User: A tryptophan flanked by prolines sits in a loop near the end of my target, a type II toxin-antitoxin system VapC family toxin from an unclassified Mesorhizobium.

The target sequence is: MVDSSVALNWVMPDEDRALTEDLMDIVATTGAVVPALFRIEVGNSLLMGARRKRIEDGYIHEALDLIGQLPLRVDKSGADYIWDTTIDLAAAYGLTLYDATYLESAIRLELPLATLDAGLARAAKLAGVPSPWPQQHV

The starting nanobody is: QVQLVESGGGLVQAGGSLRLSCAASGFTSPIALMAWYRQAPGKEREWVAAIIVSTGNTKYADSVKGRFTISRDNAKNTVYLQMNSLKPEDTAVYYCYVLAEKYYWGQGTQVTVSA

Backbone model:
């Protein structure tokens, strides 16, 4: 699993890629799984980046095309758990329901979870979900 | 069927060395990463070292950097952990970790470092 923070790191011109430097090679080998909300989160972040002059308006579609070339698959079953397992995980780990959607999919599918969000990364560690590329600070 | 077989654990005095091996077999999907984790009694499992199969890039936890070396035999799908200058704090069960279409854990091998 990769979240929007990792995907945005790959395409945003002002982000430090040292945080995700080897994840691209891992994803190229295995592919990655994302929840359905991933596309909304990425799209919204690029729109806000353009409104705040972080990126040019013309770059929005270029960034989306770059992310779209990655071997990403959607967890089509994740929506079935939102008002059951997912909301319980959100309550247990102090997550938003959006972040807990990633955690639920990673647990159910036995997938590692890559995120730059410290709260989600801590929750994943406590739940026994590994990072795809180990990091000491989480 | 996927199998991870760890070996090379044991009892050693502080300052000593051990070499762990993990033989991976039965994979039908490409392996992206091989790693070692460890778990001391009463503690959470923590990563120790990892290697990316396609690039050979390695990464180490700060607590083992300079003392441990991860390496891989390309022909055998085997990952090694050379552990030098061992300390009592290195005492743990060491687990092989392999990432392919999903993650896989080995059964673990005990490493005990006496003072």
């Amino acid at each position: 699993m990769v979240d929007s923070s990792v995907a945005l790191n790959w395409v945003m011109p002002d982000e430090d890629r040292a945080l995700t430097e080897d994840l691209m090679d891992i994803v190229a080998t295995t592919g990655a799984v994302v929840p359905a909300l991933f596309r909304i989160e990425v799209g919204n972040s690029l729109l806000m980046g353009a409104r705040r002059k972080r990126i040019e308006d013309g770059y929005i579609h270029e960034a989306l095309d770059l992310i779209g070339q990655l071997p990403l698959r959607v967890d089509k079953s994740g929506a079935d758990y939102i008002w059951d397992t997912t909301i319980d995980l959100a309550a247990a780990y102090g997550l938003t329901l959006y972040d807990a959607t990633y955690l639920e999919s990673a647990i159910r599918l036995e997938l590692p979870l890559a995120t730059l969000d410290a709260g989600l990364a801590r929750a994943a560690k406590l739940a026994g979900v590994p990072s795809p590329w180990p990091q000491q600070h989480v | 069927q996927v199998q991870l077989v760890e070996s090379g654990g044991g009892l050693v005095q502080a300052g000593g060395s051990l070499r762990l091996s993990c033989a991976a077999s039965g994979f039908t999907s490409p392996i992206a990463l091989m790693a070692w984790y460890r778990q001391a009694p009463g503690k959470e499992r923590e990563w120790v070292a990892a290697i990316i199969v396609s690039t050979g890039n390695t990464k180490y936890a700060d607590s083992v950097k300079g003392r441990f070396t991860i390496s891989r035999d390309n022909a055998k799908n085997t990952v090694y952990l050379q552990m030098n200058s061992l300390k009592p704090e290195d005492t743990a069960v060491y687990y092989c970790y392999v990432l392919a279409e999903k993650y896989y854990w080995g059964q673990g091998t005990q490493v005990t470092v006496s003072a």

How do they meet?

Advisor: Every structure here is a computed model of the complex, and every binding outcome is a prediction rather than a measurement. Numbering is sequential along each chain, not by an antibody scheme.

That tryptophan is target W133, met by binder L33, A50, I52 and K59. The binder's CDR1 and CDR2 loops also reach a helical stretch of the target carrying D22, D25, I26 and T29, while CDR3 lies against target E110, L111, P112, P130 and P132.

User: What does the first step, A32->W in CDR1, do?

Advisor: It is strongly disfavored by the calculation. Binder A32 rests against target I26 and T29, and with tryptophan there the binder cannot be placed reliably. The bulky ring probably lacks room beside the helix.

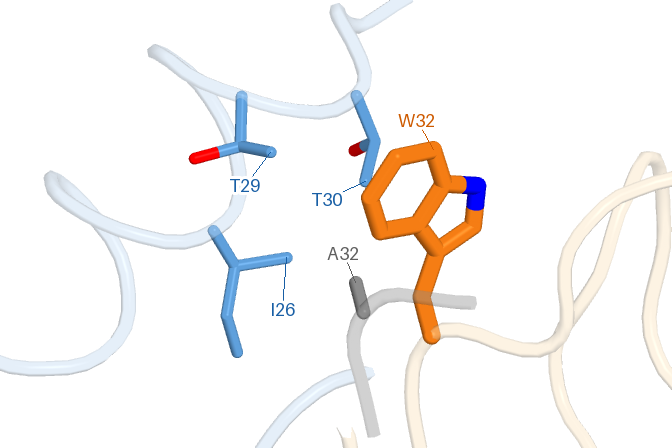
Close-up of A32->W, with the old side chain gray, the new one orange, and target I26, T29 and T30 blue. The close-ups each come from a single predicted structure, whose polar contacts are dashed; the text follows the consensus of the predictions, so the two can differ.

User: And N57->S in CDR2?

Advisor: The prediction is about the same, so the starting design remains the current lead. Binder N57 donates or accepts a hydrogen bond with target D22, whereas the shorter serine only brushes D22 and W133. That bond appears dispensable on its own.

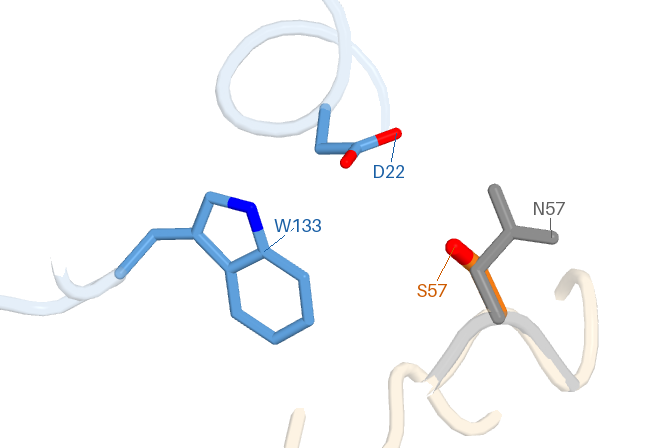
N57->S beside target D22 and W133.

User: What about A32->G?

Advisor: This swap is favored by the calculation and enters the current lead. Alanine sits firmly against target I26 and T29, while glycine just grazes those residues and T30. Removing the methyl group may relieve crowding or let the loop bend more comfortably, which would fit the tryptophan result.

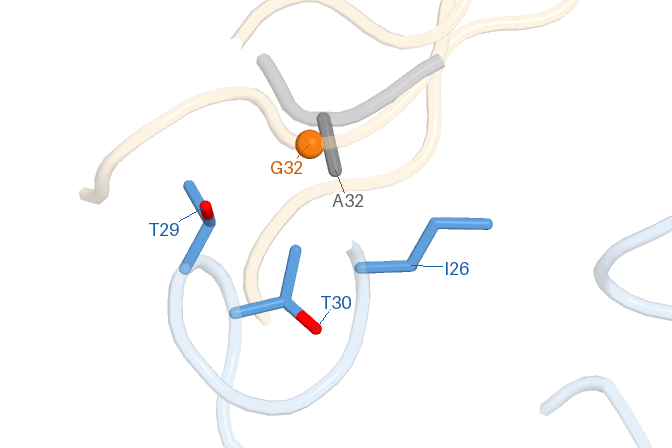
A32->G beside target I26, T29 and T30.

User: How does I51->L in CDR2 fare?

Advisor: It makes no clear difference, and I51 stays. Both isomers have only marginal contact with target W133, so moving the side chain's branch point changes little at the interface.

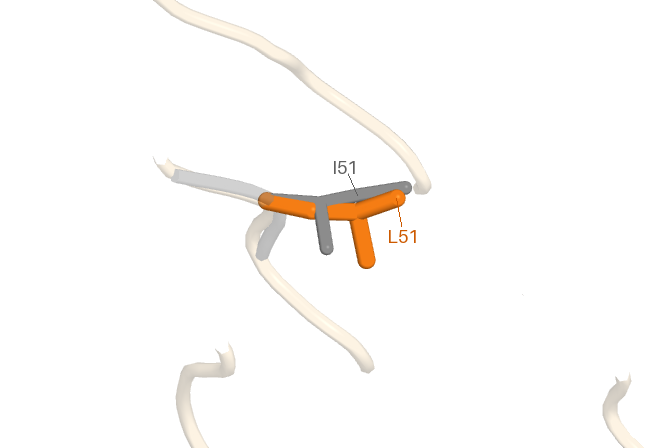
I51->L, with no target residue near enough to be drawn.

User: And L33->I in CDR1?

Advisor: The calculation disfavors it. Binder L33 lies against target W133, and isoleucine keeps that contact while adding target I26, so the contacts don't explain the decline. Branching closer to the backbone may suit this spot less well.

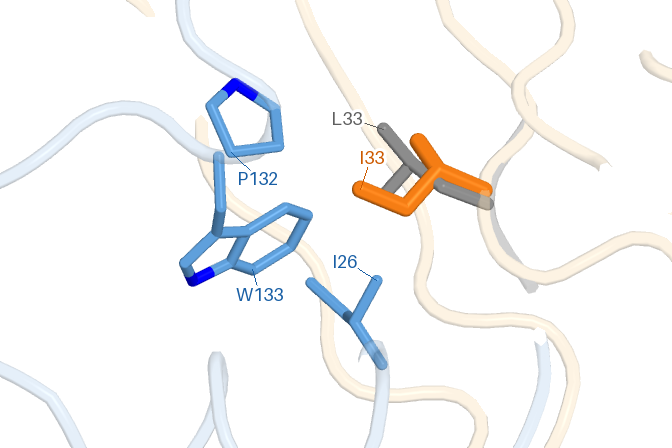
L33->I with target I26, P132 and W133.

User: What happens with G32->D?

Advisor: It is heavily disfavored. Glycine's light touch on target I26, T29 and T30 gives way to aspartate pressing on T30, and the interface shifts. Binder I52 and N57 lose their contacts with target D22, and binder T55 leaves target D25. Meanwhile binder Y37 gains a hydrogen bond to the target S131 backbone, and binder E44 and W105 meet target K125 and P130, respectively. A larger, charged side chain plausibly pushes the binder off this acidic helix, and the new contacts do not seem to compensate.

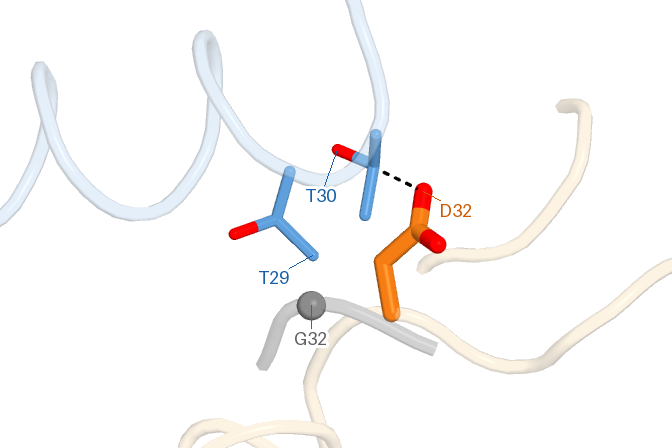
G32->D beside target T29 and T30.

User: What does A100->N do in CDR3?

Advisor: The result is essentially level, so alanine stays. Either residue only skims target T30. Elsewhere, binder L33 gains contact with target I26, and binder E44 and K59 form salt bridges with target K125 and D22, respectively, while binder K102 loses its bridge to target E110. These changes may offset one another.

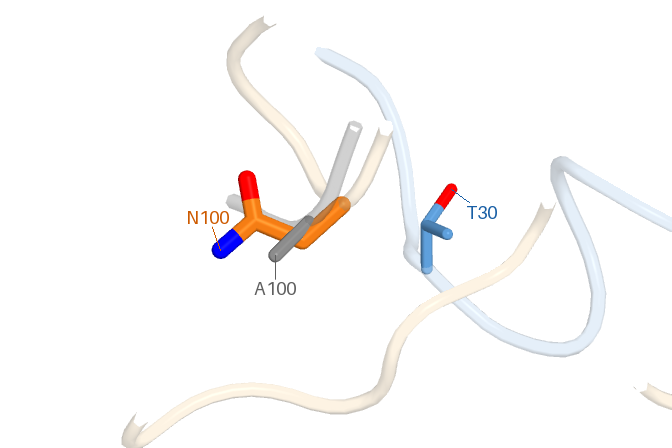
A100->N near target T30.

User: And its neighbor, E101->D?

Advisor: The calculation has no real preference, and E101 is retained. Glutamate lightly touches target T30, R73 and L111, while aspartate grazes only R73 and L111. The charge is preserved, and the shorter reach seems unimportant at this edge of the interface.

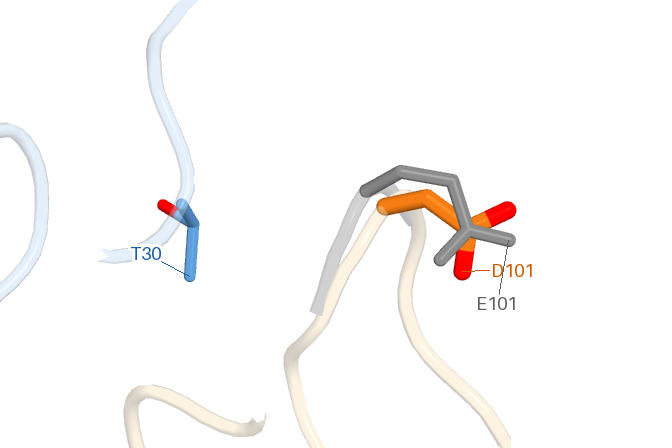
E101->D near target T30.

User: How about T58->V in CDR2?

Advisor: Little changes, and the swap is not kept. Valine replaces threonine's hydroxyl with a methyl group, but both residues are at the fringe of target W133, probably too peripheral for added hydrophobicity to help.

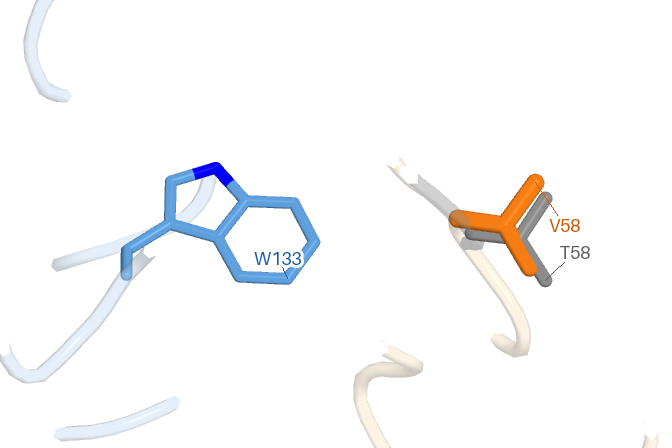
T58->V near target W133.

User: What comes of K59->R, also in CDR2?

Advisor: The calculation favors it, so the current lead now carries A32->G/K59->R. Lysine lies along target W133 and hydrogen-bonds to the backbone of target P134. Arginine preserves both interactions and adds a hydrogen bond to the W133 backbone. Its broad guanidinium group can donate to neighboring carbonyls at once, a likely advantage against a proline-rich loop, where backbone acceptors outnumber donors.

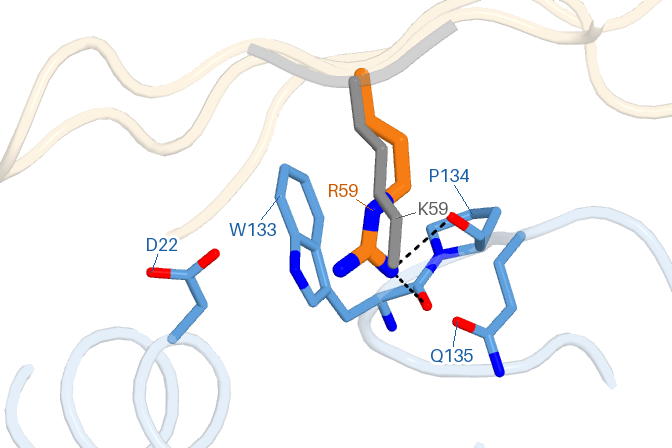
K59->R with target D22, W133, P134 and Q135.

User: And Y103->H in CDR3?

Advisor: This step is favored, and H103 joins G32 and R59 in the current lead. Both rings nestle against target E110, L111, P112 and P130, and both residues make a backbone-to-backbone hydrogen bond with E110. The unchanged contacts leave the gain unexplained, though a smaller, more polar ring may fit more easily beside the glutamate.

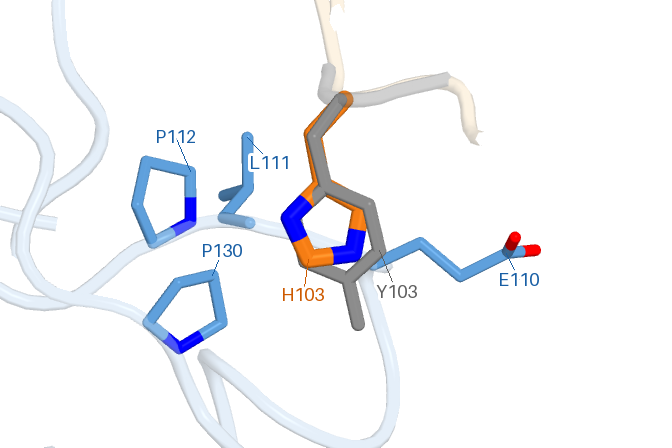
Y103->H among target E110, L111, P112 and P130.

User: What about A100->R?

Advisor: It is sharply disfavored by the calculation. Arginine, like alanine, hardly reaches target T30, but binder R59 loses its hydrogen bond to the target W133 backbone. Since asparagine is tolerated here, arginine's length or positive charge may disturb the fit indirectly. The local contacts offer no explanation.

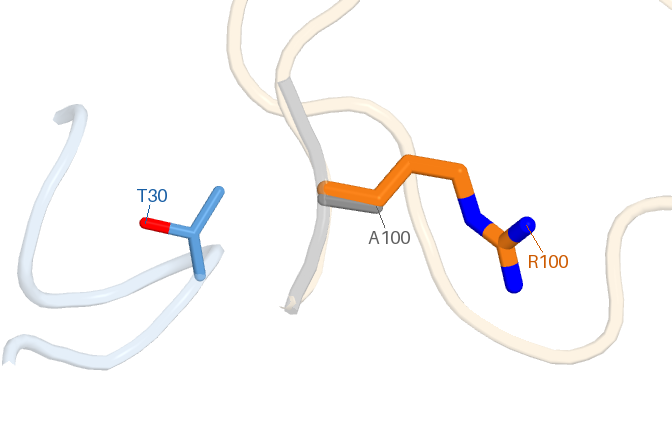
A100->R near target T30.

User: How does I51->V compare?

Advisor: It comes out about even, leaving the current lead unchanged. Valine makes the same faint contact with target W133 as isoleucine. Together with the leucine result, this suggests that position 51 accepts various aliphatic shapes.

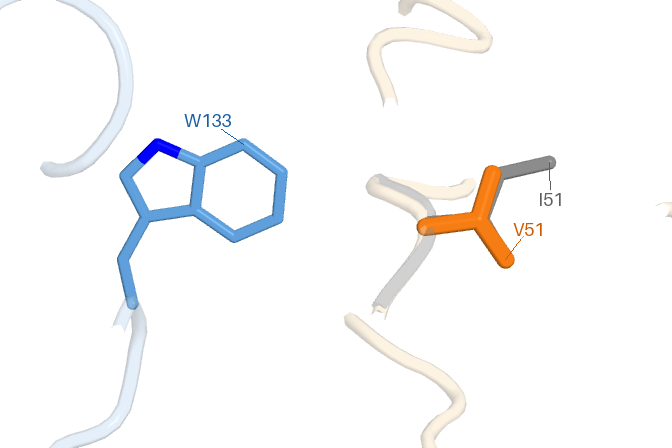
I51->V near target W133.

User: And Y97->L, at the base of CDR3?

Advisor: The calculation strongly disfavors it. Binder Y97 rests on target P130, while the leucine variant has no dependable modeled placement. Aromatic faces often stack well on proline rings, and leucine probably cannot replace that flat surface.

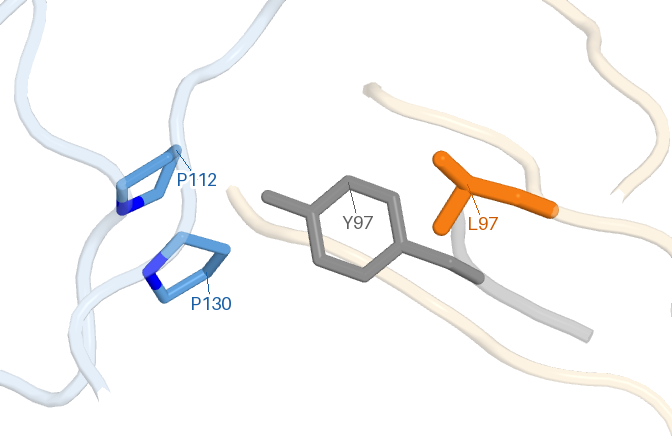
Y97->L with target P112 and P130.

User: What does T58->N do?

Advisor: It is neither favored nor disfavored, and T58 stays. Asparagine, like threonine, only grazes target W133. With both a polar and a nonpolar replacement tolerated, this side chain seems to matter little to recognition.

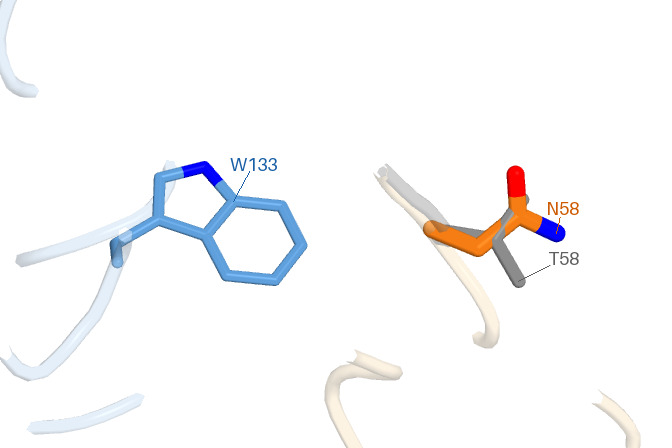
T58->N near target W133.

User: How about A50->Q in CDR2?

Advisor: That swap is disfavored by a wide margin. Binder A50 sits directly against target W133, and with glutamine no trustworthy arrangement of the complex emerges. The longer, polar side chain likely takes up space that the target's tryptophan needs.

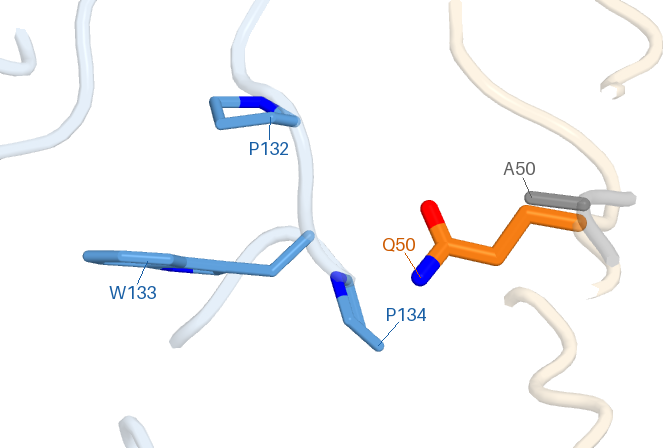
A50->Q with target P132, W133 and P134.

User: And Y97->M?

Advisor: It is strongly disfavored by the calculation. Tyrosine contacts target P130, but with methionine the binder's position becomes uncertain. Neither branched leucine nor flexible methionine substitutes, which suggests that hydrophobicity alone is insufficient. These swaps do not separate the role of tyrosine's ring from that of its hydroxyl.

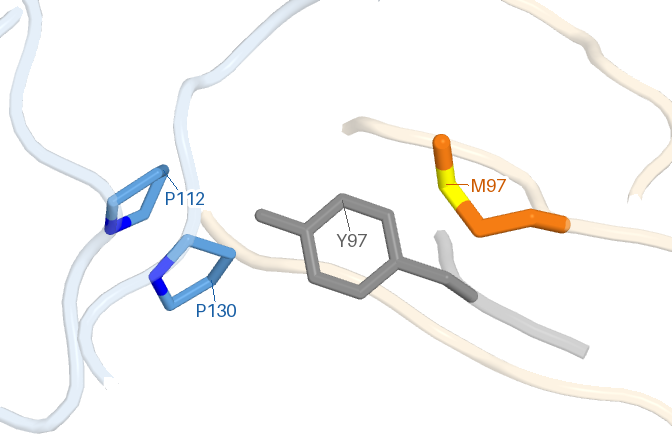
Y97->M with target P112 and P130.

User: Which design is best overall?

Advisor: The design carrying A32->G/K59->R/Y103->H is strongly favored over the start, and its interface is predicted with confidence.

Its sequence is: QVQLVESGGGLVQAGGSLRLSCAASGFTSPIGLMAWYRQAPGKEREWVAAIIVSTGNTRYADSVKGRFTISRDNAKNTVYLQMNSLKPEDTAVYYCYVLAEKHYWGQGTQVTVSA

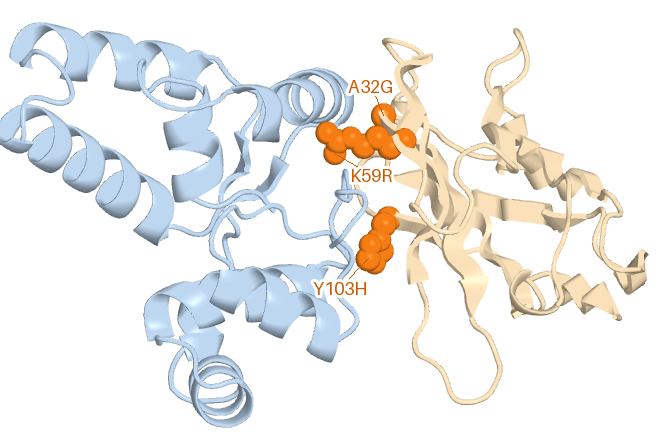
The whole final complex, with the target pale blue, the binder pale orange, and side chains that differ from the start as orange spheres.

User: What does this target want from a binder?

Advisor: The predictions favor a close-fitting hydrophobic cradle for target W133, made of binder L33, a small A50 and I52, with R59 lying alongside and bonding to the loop's backbone. Framework W47 meets target P134 nearby.

Around target P112 and P130, they favor tyrosine at binder 97 and histidine at 103, accompanied in the model by binder Y37 and L99 and by a salt bridge from binder K102 to target E110. Facing the helix, glycine is the preferred residue among those tried at binder 32, while binder I52, T55 and N57 maintain contact there.

The swaps tried at binder 51, 57, 58 and 101 make little predicted difference. The calculation argues against tryptophan or aspartate at 32, isoleucine at 33, glutamine at 50, leucine or methionine at 97, and arginine at 100.